# Designing a minibinder for a DUF5666 domain protein

The target is a DUF5666 domain-containing protein from Desulfobulbus.

Target sequence: MAVVSVASGAQAATVNTEHSLAQLTGIGIYILEVDTSELQAGDTLEIRLKTTCRPTDDLKDAKVETISGAQVDKNWHSVPLPLASGDQIAATITQTAGTGRTFPWNLMRM

Starting binder: SMMRMRLEREKRRMEEWKEDLQEQKKNLKRKKRVVEKEKKESGGEDQEELEEWLRRIEVRLELIDEFLEWLEEEIEEIEEELEEVDEEEES

Folding the sequences together gives this model.
């Protein structure tokens, strides 16, 4: 089993705005990495992974994680999410408190 | 040591992934039973759609099992590395 990056970038966040990082289809197990080095005290970041239950369904939240303040482990990793053929996955971030920061990110598939 | 701390954090992350995947597996098996019941009770209507849904659940279960096997191998490797670090720090 090989881990490959399928999308990556850096997102400058505007507070209280949900930013789309990636949306794609394909069979596999997906993990999102987000570099949280810029987070500081007073900041809150929501990271969402959304999936379809079936290929024709709407995207729904599959995992929502909230982190606050400066992090000891700067590279945040999501839990793994499995997709069957034709399913969609979308990744978003929303900064809900503090000062807008920039977050490099990488979506990987195994 | 920094090496020790990095290895312990990686192991903890993989153990958390393993736990989460086991929970996802339970939920998918529950969903599978619901779909199987609906297929049996539908009397033939929508059988093709329900069978496709079951097939997709099975694919997800297989992917989870493969990833769990990978995690078990990675955790064992990290444990071996931790033993090596501990032995070096004891010398």

All structures here are computed models of target and binder together, and the binding outcomes are predictions drawn from them, not measurements.

## Mutant 1: position 67

Phe67, on the binder's second helix, rests against the target's Ile29, Ile31, Pro80 and Met110. What happens with valine in place of Phe67?

Result: Predicted affinity decreases, and the starting binder remains the parent sequence, the best design so far. Valine reaches Ile29 and Met110 but loses Ile31 and Pro80. Its short, branched side chain probably covers this hydrophobic patch less well than an aromatic ring.

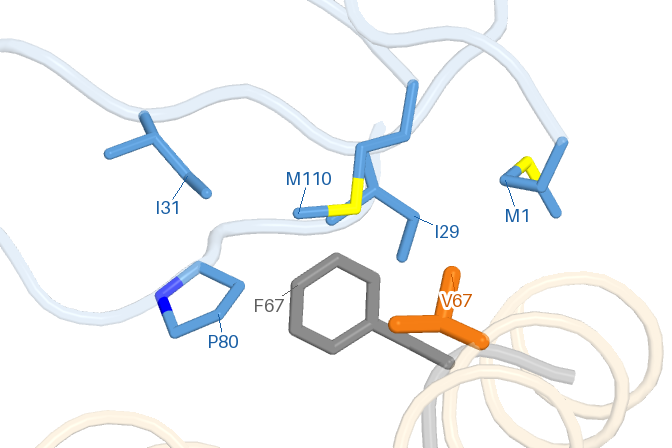
Valine in place of Phe67 near the target's Ile29, Ile31, Pro80 and Met110, with the old side chain gray, the new one orange and target residues blue. These views use one predicted model apiece and draw its polar contacts as dashes; only those that persist from model to model count as bonds in the text.

## Mutant 2: position 53

Trp53, also on the second helix, lies against Arg54 in a target loop. How does tyrosine in place of Trp53 fare?

Result: Predicted affinity holds about level, so the parent stays. Tyrosine touches the target's Cys53 instead, and binder Arg9 stops packing against target Asp73. Either aromatic ring seems acceptable beside this loop.

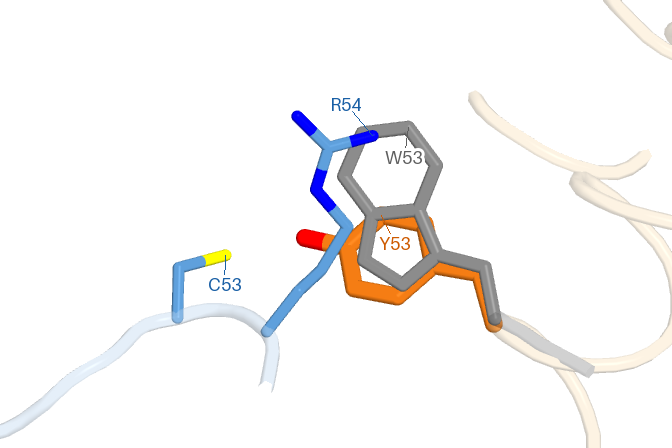
Tyrosine in place of Trp53, with the target's Cys53 and Arg54.

## Mutant 3: position 70

Farther along the same helix, Trp70 leans on the target's Met110. What does phenylalanine in place of Trp70 do?

Result: The mutant performs much like its parent in silico and is not kept. The smaller ring makes no lasting target contact, while binder Arg9 no longer packs against Asp73 and Phe67 loses Ile31. These contacts appear to contribute little.

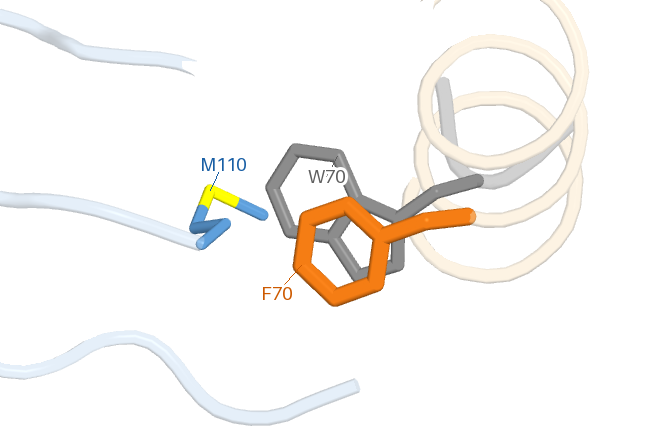
Phenylalanine in place of Trp70, with the target's Met110.

## Mutant 4: position 13

On the binder's first helix, Arg13 lies against the target's His77 and hydrogen-bonds to it. What follows from isoleucine in place of Arg13?

Result: The swap is expected neither to help nor to hurt, and the parent stands. Isoleucine only grazes His77, while binder Glu66 picks up the target's Met1. The hydrogen bond seems dispensable, perhaps because water can satisfy the same groups.

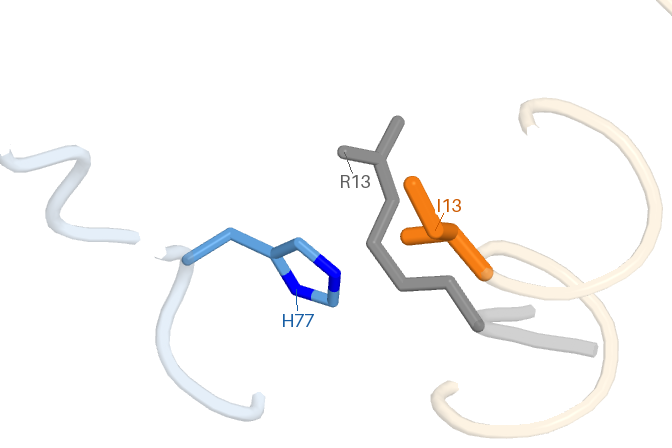
Isoleucine in place of Arg13, with the target's His77.

## Mutant 5: position 49

Glu49, on the second helix, forms a salt bridge with the target's Arg54. How does the binder respond to tyrosine in place of Glu49?

Result: Predicted affinity increases greatly, and this mutant becomes the parent sequence. Tyrosine gives up the salt bridge and settles against the target's Pro55, as do binder Glu52 and Trp53. Binder Arg56 shifts its backbone hydrogen bond from Ser85 to Gly86, and Phe67 loses Ile31. Aromatic rings pair well with proline, and covering Pro55 is probably worth more than a salt bridge that competes with water.

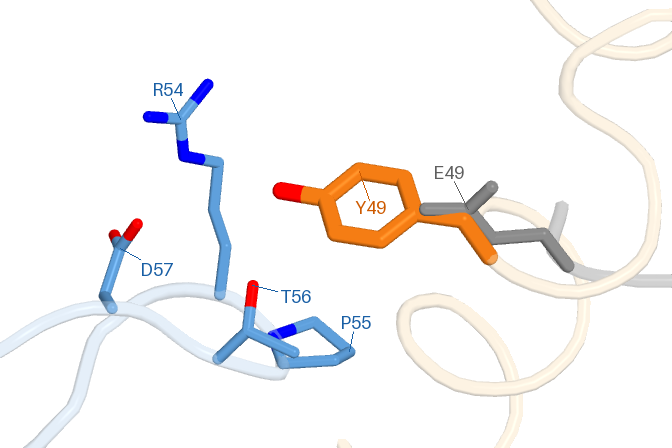
Tyrosine in place of Glu49, with the target's Arg54, Pro55, Thr56 and Asp57.

## Mutant 6: positions 56 and 66

On the second helix, Arg56 touches the target's Pro55, Ala84 and Gly86, hydrogen-bonds to the Gly86 backbone and forms a salt bridge with Asp87. Binder Glu66 just brushes target Met1. What comes of tyrosine in place of Arg56 together with aspartate in place of Glu66?

Result: By the model, this mutant is far less likely to bind, and it is set aside. Its position on the target is too uncertain to read new contacts. Losing the well-connected arginine is the likelier cause, though this pair cannot separate the swaps.

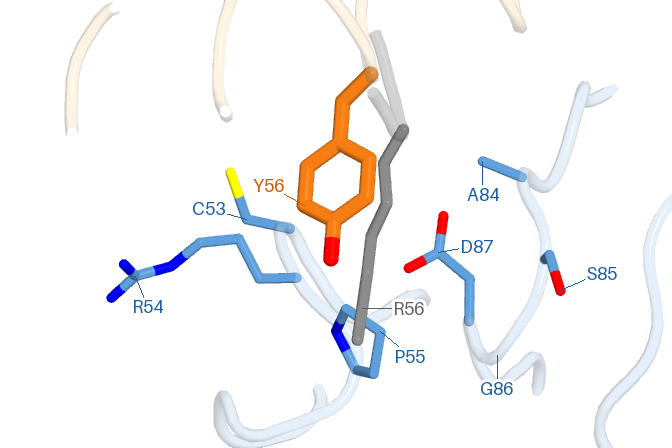
Tyrosine in place of Arg56, with the target's Pro55, Ala84, Gly86 and Asp87 among the residues drawn.

## Mutant 7: positions 14 and 24

On the first helix, Met14 has no regular target contact, while Gln24 hydrogen-bonds to the backbone of the target's Pro80. What about histidine in place of Met14 and arginine in place of Gln24?

Result: Predicted affinity is about the same, and neither swap is kept. His14 stays clear of the target, and Arg24 rests on Pro82 without the old hydrogen bond. Binder Asp20 loses its salt bridge to Lys63, while Arg60 loses Leu83 but gains a hydrogen bond to the Cys53 backbone. The gains and losses may offset one another.

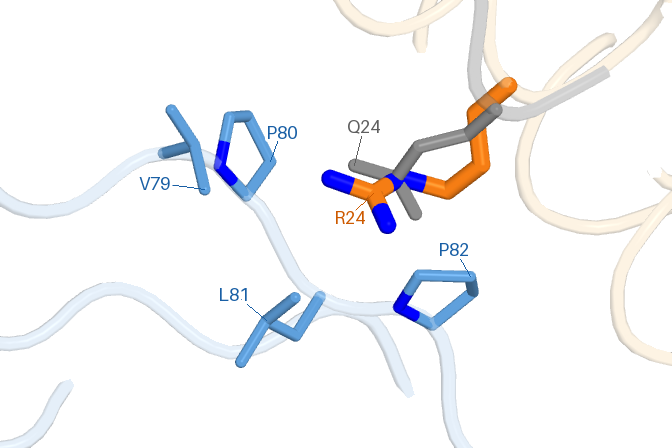
Arginine in place of Gln24, with the target's Val79, Pro80, Leu81 and Pro82.

## Mutant 8: positions 19 and 85

Neither Glu19 on the first helix nor Val85 on the second keeps contact with the target. What is the effect of lysine in place of Glu19 and alanine in place of Val85?

Result: The model finds binding about as likely as before, so the parent continues. Both new residues also stay off the target, which probably explains why even a charge reversal passes unnoticed.

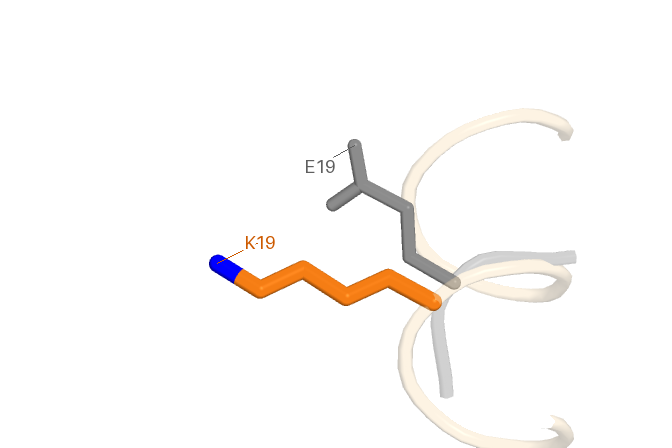
Lysine in place of Glu19, with no target residue near enough to draw.

## Mutant 9: position 72

Glu72 sits on the second helix with no steady partner on the target. How does aspartate in place of Glu72 compare?

Result: It roughly matches the parent in silico and is not adopted. Aspartate keeps the negative charge on a shorter side chain and likewise engages no target residue.

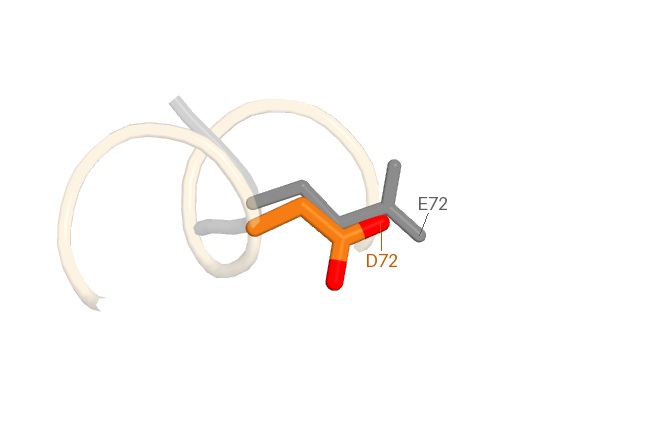
Aspartate in place of Glu72, with no target residue close enough to show.

## Mutant 10: position 15

Glu15, on the first helix, makes no consistent target contact. What happens with glutamine in place of Glu15?

Result: Little change is expected, and the parent is retained. Glutamine has a similar shape without the charge, and it too finds no partner on the target.

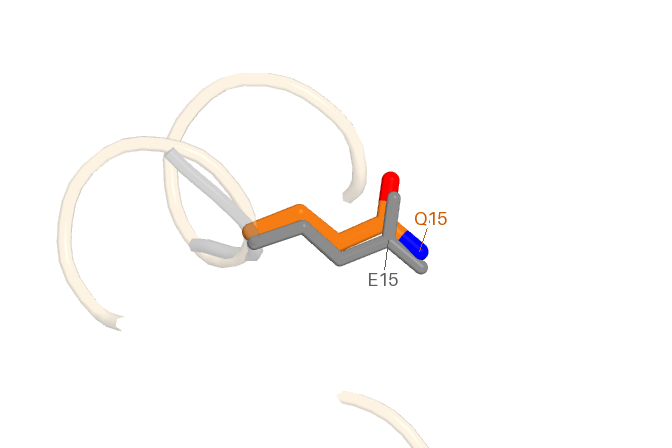
Glutamine in place of Glu15, with no target residue within drawing distance.

## Mutant 11: position 78

Ile78 belongs to the second helix and lies outside the interface. What does leucine in place of Ile78 bring?

Result: Predicted affinity scarcely moves, leaving the parent as it is. Leucine generally suits helices better than isoleucine, but it stays away from the target and brings no evident benefit.

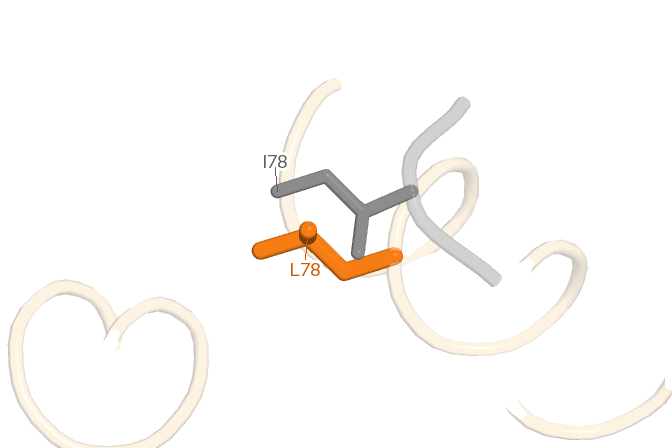
Leucine in place of Ile78, with no target residue near enough to appear.

## Mutant 12: position 56

Binder Arg56 spans the target's Pro55, Ala84 and Gly86, bonding to the Gly86 backbone and pairing with Asp87. How does histidine in place of Arg56 perform?

Result: The swap is expected to hurt badly and is discarded. Histidine keeps Pro55 and Ala84 and hydrogen-bonds to the Ser85 backbone, but the Asp87 salt bridge is gone. Binder Tyr49 and Glu52 leave Pro55, and Arg9 loses its salt bridge to Asp73, though Trp53 gains target Cys53. A shorter, mostly neutral ring probably cannot link the two target loops as arginine does.

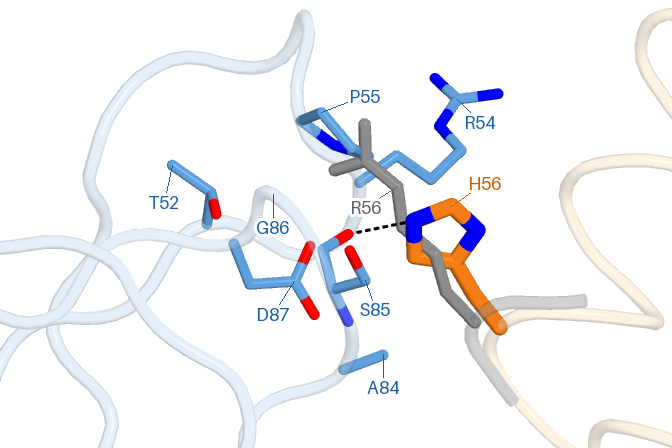
Histidine in place of Arg56, with target residues including Pro55, Ala84, Ser85, Gly86 and Asp87.

## Mutant 13: positions 16 and 31

On the first helix, Glu16 has no steady target contact and Lys31 only skims the target's Cys53. What follows from asparagine in place of Glu16 with glutamate in place of Lys31?

Result: The mutant outperforms its parent in silico, and both swaps enter the parent sequence. Asn16 remains off the target, Glu31 still only skims Cys53, and binder Arg60 loses Leu83. The contacts do not explain the gain. The altered charges may matter, but neither swap can be credited alone.

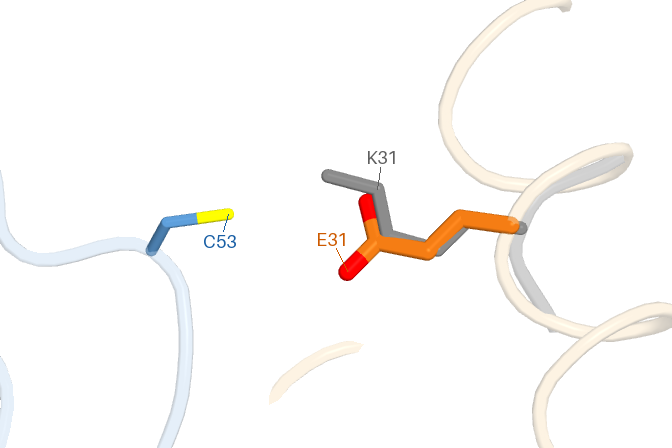
Glutamate in place of Lys31, with the target's Cys53.

## Mutant 14: positions 59 and 67

On the second helix, Val59 sits against the target's Ile27 and Ala84, and Phe67 now touches Met1, Ile29, Pro80 and Met110. What happens with tyrosine in place of Val59 and methionine in place of Phe67?

Result: Predicted affinity decreases sharply, and the parent is kept. Tyr59 has the same partners as valine, Met67 loses only Met1, and binder Arg56 loses its hydrogen bond to Gly86. Tyrosine may crowd the neighboring loop, or flexible methionine may fit less well than a flat ring. Either or both could be responsible.

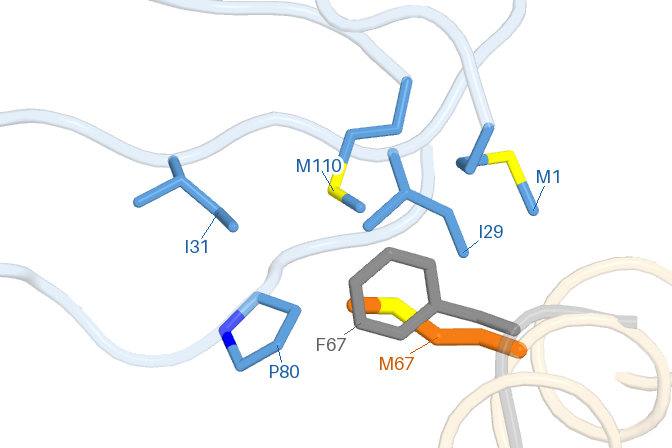
Methionine in place of Phe67, with the target's Met1, Ile29, Ile31, Pro80 and Met110.

## Mutant 15: position 60

Arg60, on the second helix, lies on the target's Pro82, hydrogen-bonds to the backbones of Thr52 and Pro82, and forms a salt bridge with Asp87. How does valine in place of Arg60 fare?

Result: Binding becomes much less likely, by the model, so the swap is dropped. Valine touches Pro82 and Ala84 but makes none of those polar links. Binder Tyr49, Glu52 and Trp53 all lose Pro55, although Gln24 gains Pro82 and Leu63 gains Ile27. Arginine's charged tip probably anchors this part of the helix against the target's loops.

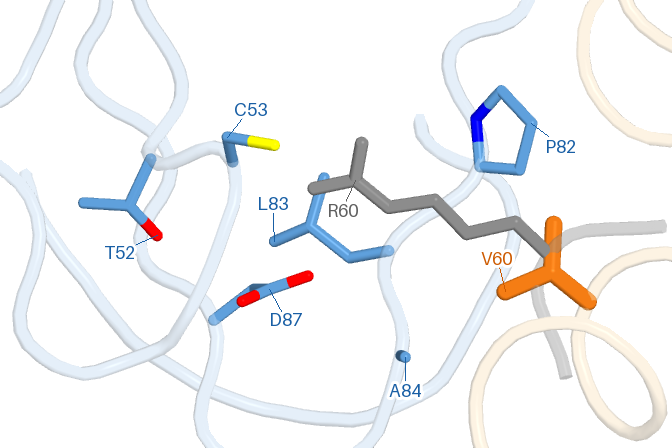
Valine in place of Arg60, with the target's Thr52, Pro82, Ala84 and Asp87 among those drawn.

## Mutant 16: positions 17 and 60

On the first helix, Trp17 contacts the target's Ile31, His77 and Pro80 and hydrogen-bonds to the Ser78 backbone. Binder Arg60 engages Thr52, Pro82 and Asp87. What comes of aspartate in place of Trp17 plus lysine in place of Arg60?

Result: The pair underperforms in silico and is not carried forward. Asp17 retains only Pro80. Lys60 touches Pro82, Leu83 and Ala84 and preserves the Asp87 salt bridge, but not the backbone hydrogen bonds. Binder Leu63 loses Pro82, and Trp70 loses Met1. Either swap could cause the decline. It is milder than with valine at 60, suggesting that the retained positive charge counts.

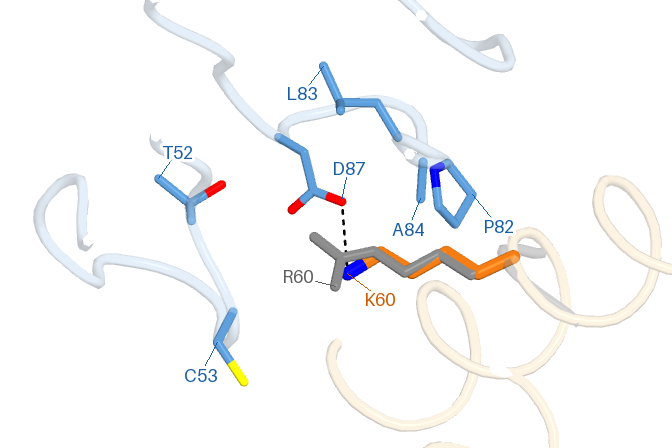
Lysine in place of Arg60, with target residues including Thr52, Pro82, Leu83, Ala84 and Asp87.

## Mutant 17: position 56

Binder Arg56 still contacts the target's Pro55, Ala84, Gly86 and Asp87. What does tyrosine in place of Arg56 do on its own?

Result: Predicted affinity decreases steeply, and the parent stands. The model again cannot place the binder reliably, so this swap is damaging even without aspartate at 66. Like histidine, tyrosine probably lacks the charge and flexible reach needed to pair with Asp87.

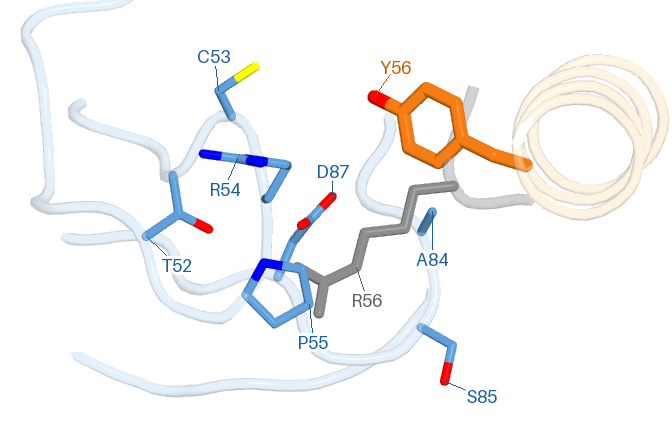
Tyrosine in place of Arg56, with the target's Pro55, Ala84, Ser85 and Asp87 among the residues shown.

## Mutant 18: positions 59 and 60

Binder Val59 touches the target's Ile27 and Ala84, while its neighbor Arg60 bonds to Thr52, Pro82 and Asp87. How do isoleucine in place of Val59 and methionine in place of Arg60 perform together?

Result: They are expected to hurt considerably, and neither is kept. Ile59 holds only Ile27, and Met60 rests on Pro82 and Ala84 without polar bonds. Binder Tyr49 and Glu52 lose Pro55 and Trp53 loses Arg54, while Phe67 regains Ile31. The resemblance to valine at 60 points to the missing arginine, though Ile59 may contribute.

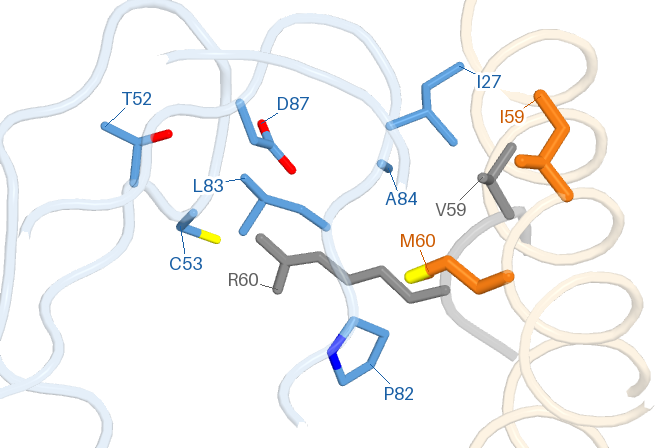
Methionine in place of Arg60 and isoleucine in place of Val59, with target residues including Ile27, Thr52, Pro82, Ala84 and Asp87.

## The best design and what the target favors

Mutant 13 is the best overall, carrying tyrosine in place of Glu49, asparagine in place of Glu16 and glutamate in place of Lys31. It far outperforms the starting binder in silico, and its interface is modeled with confidence.

Final binder: SMMRMRLEREKRRMENWKEDLQEQKKNLKREKRVVEKEKKESGGEDQEYLEEWLRRIEVRLELIDEFLEWLEEEIEEIEEELEEVDEEEES

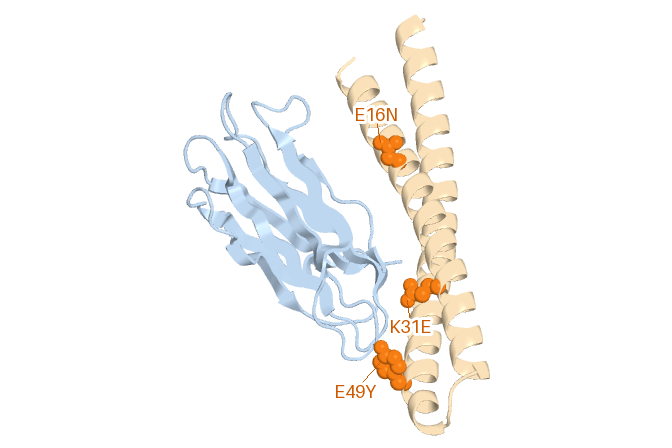
The whole final complex, with the target pale blue, the binder pale orange and side chains that differ from the start as orange spheres.

The predictions favor arginines at binder positions 56 and 60, where long, positively charged side chains reach the target's Asp87 and hydrogen-bond to its backbone. They also favor tyrosine over glutamate at 49, covering target Pro55 alongside an aromatic residue at 53.

Over the target's hydrophobic surface around Ile27, Ile29, Pro80, Pro82 and Met110, the favored binder keeps Phe67, with Val59, Leu63 and Ile64 nearby and Trp17 reaching in from the first helix. The evidence for Val59 and Trp17 comes only from paired swaps, and Leu63 and Ile64 are untested. Asn16 and Glu31 are favored as a pair, for unclear reasons, while positions 13, 24 and 70 tolerate the swaps tried.

The predictions argue against rings at 56, uncharged hydrophobic residues at 60 and a small side chain at 67.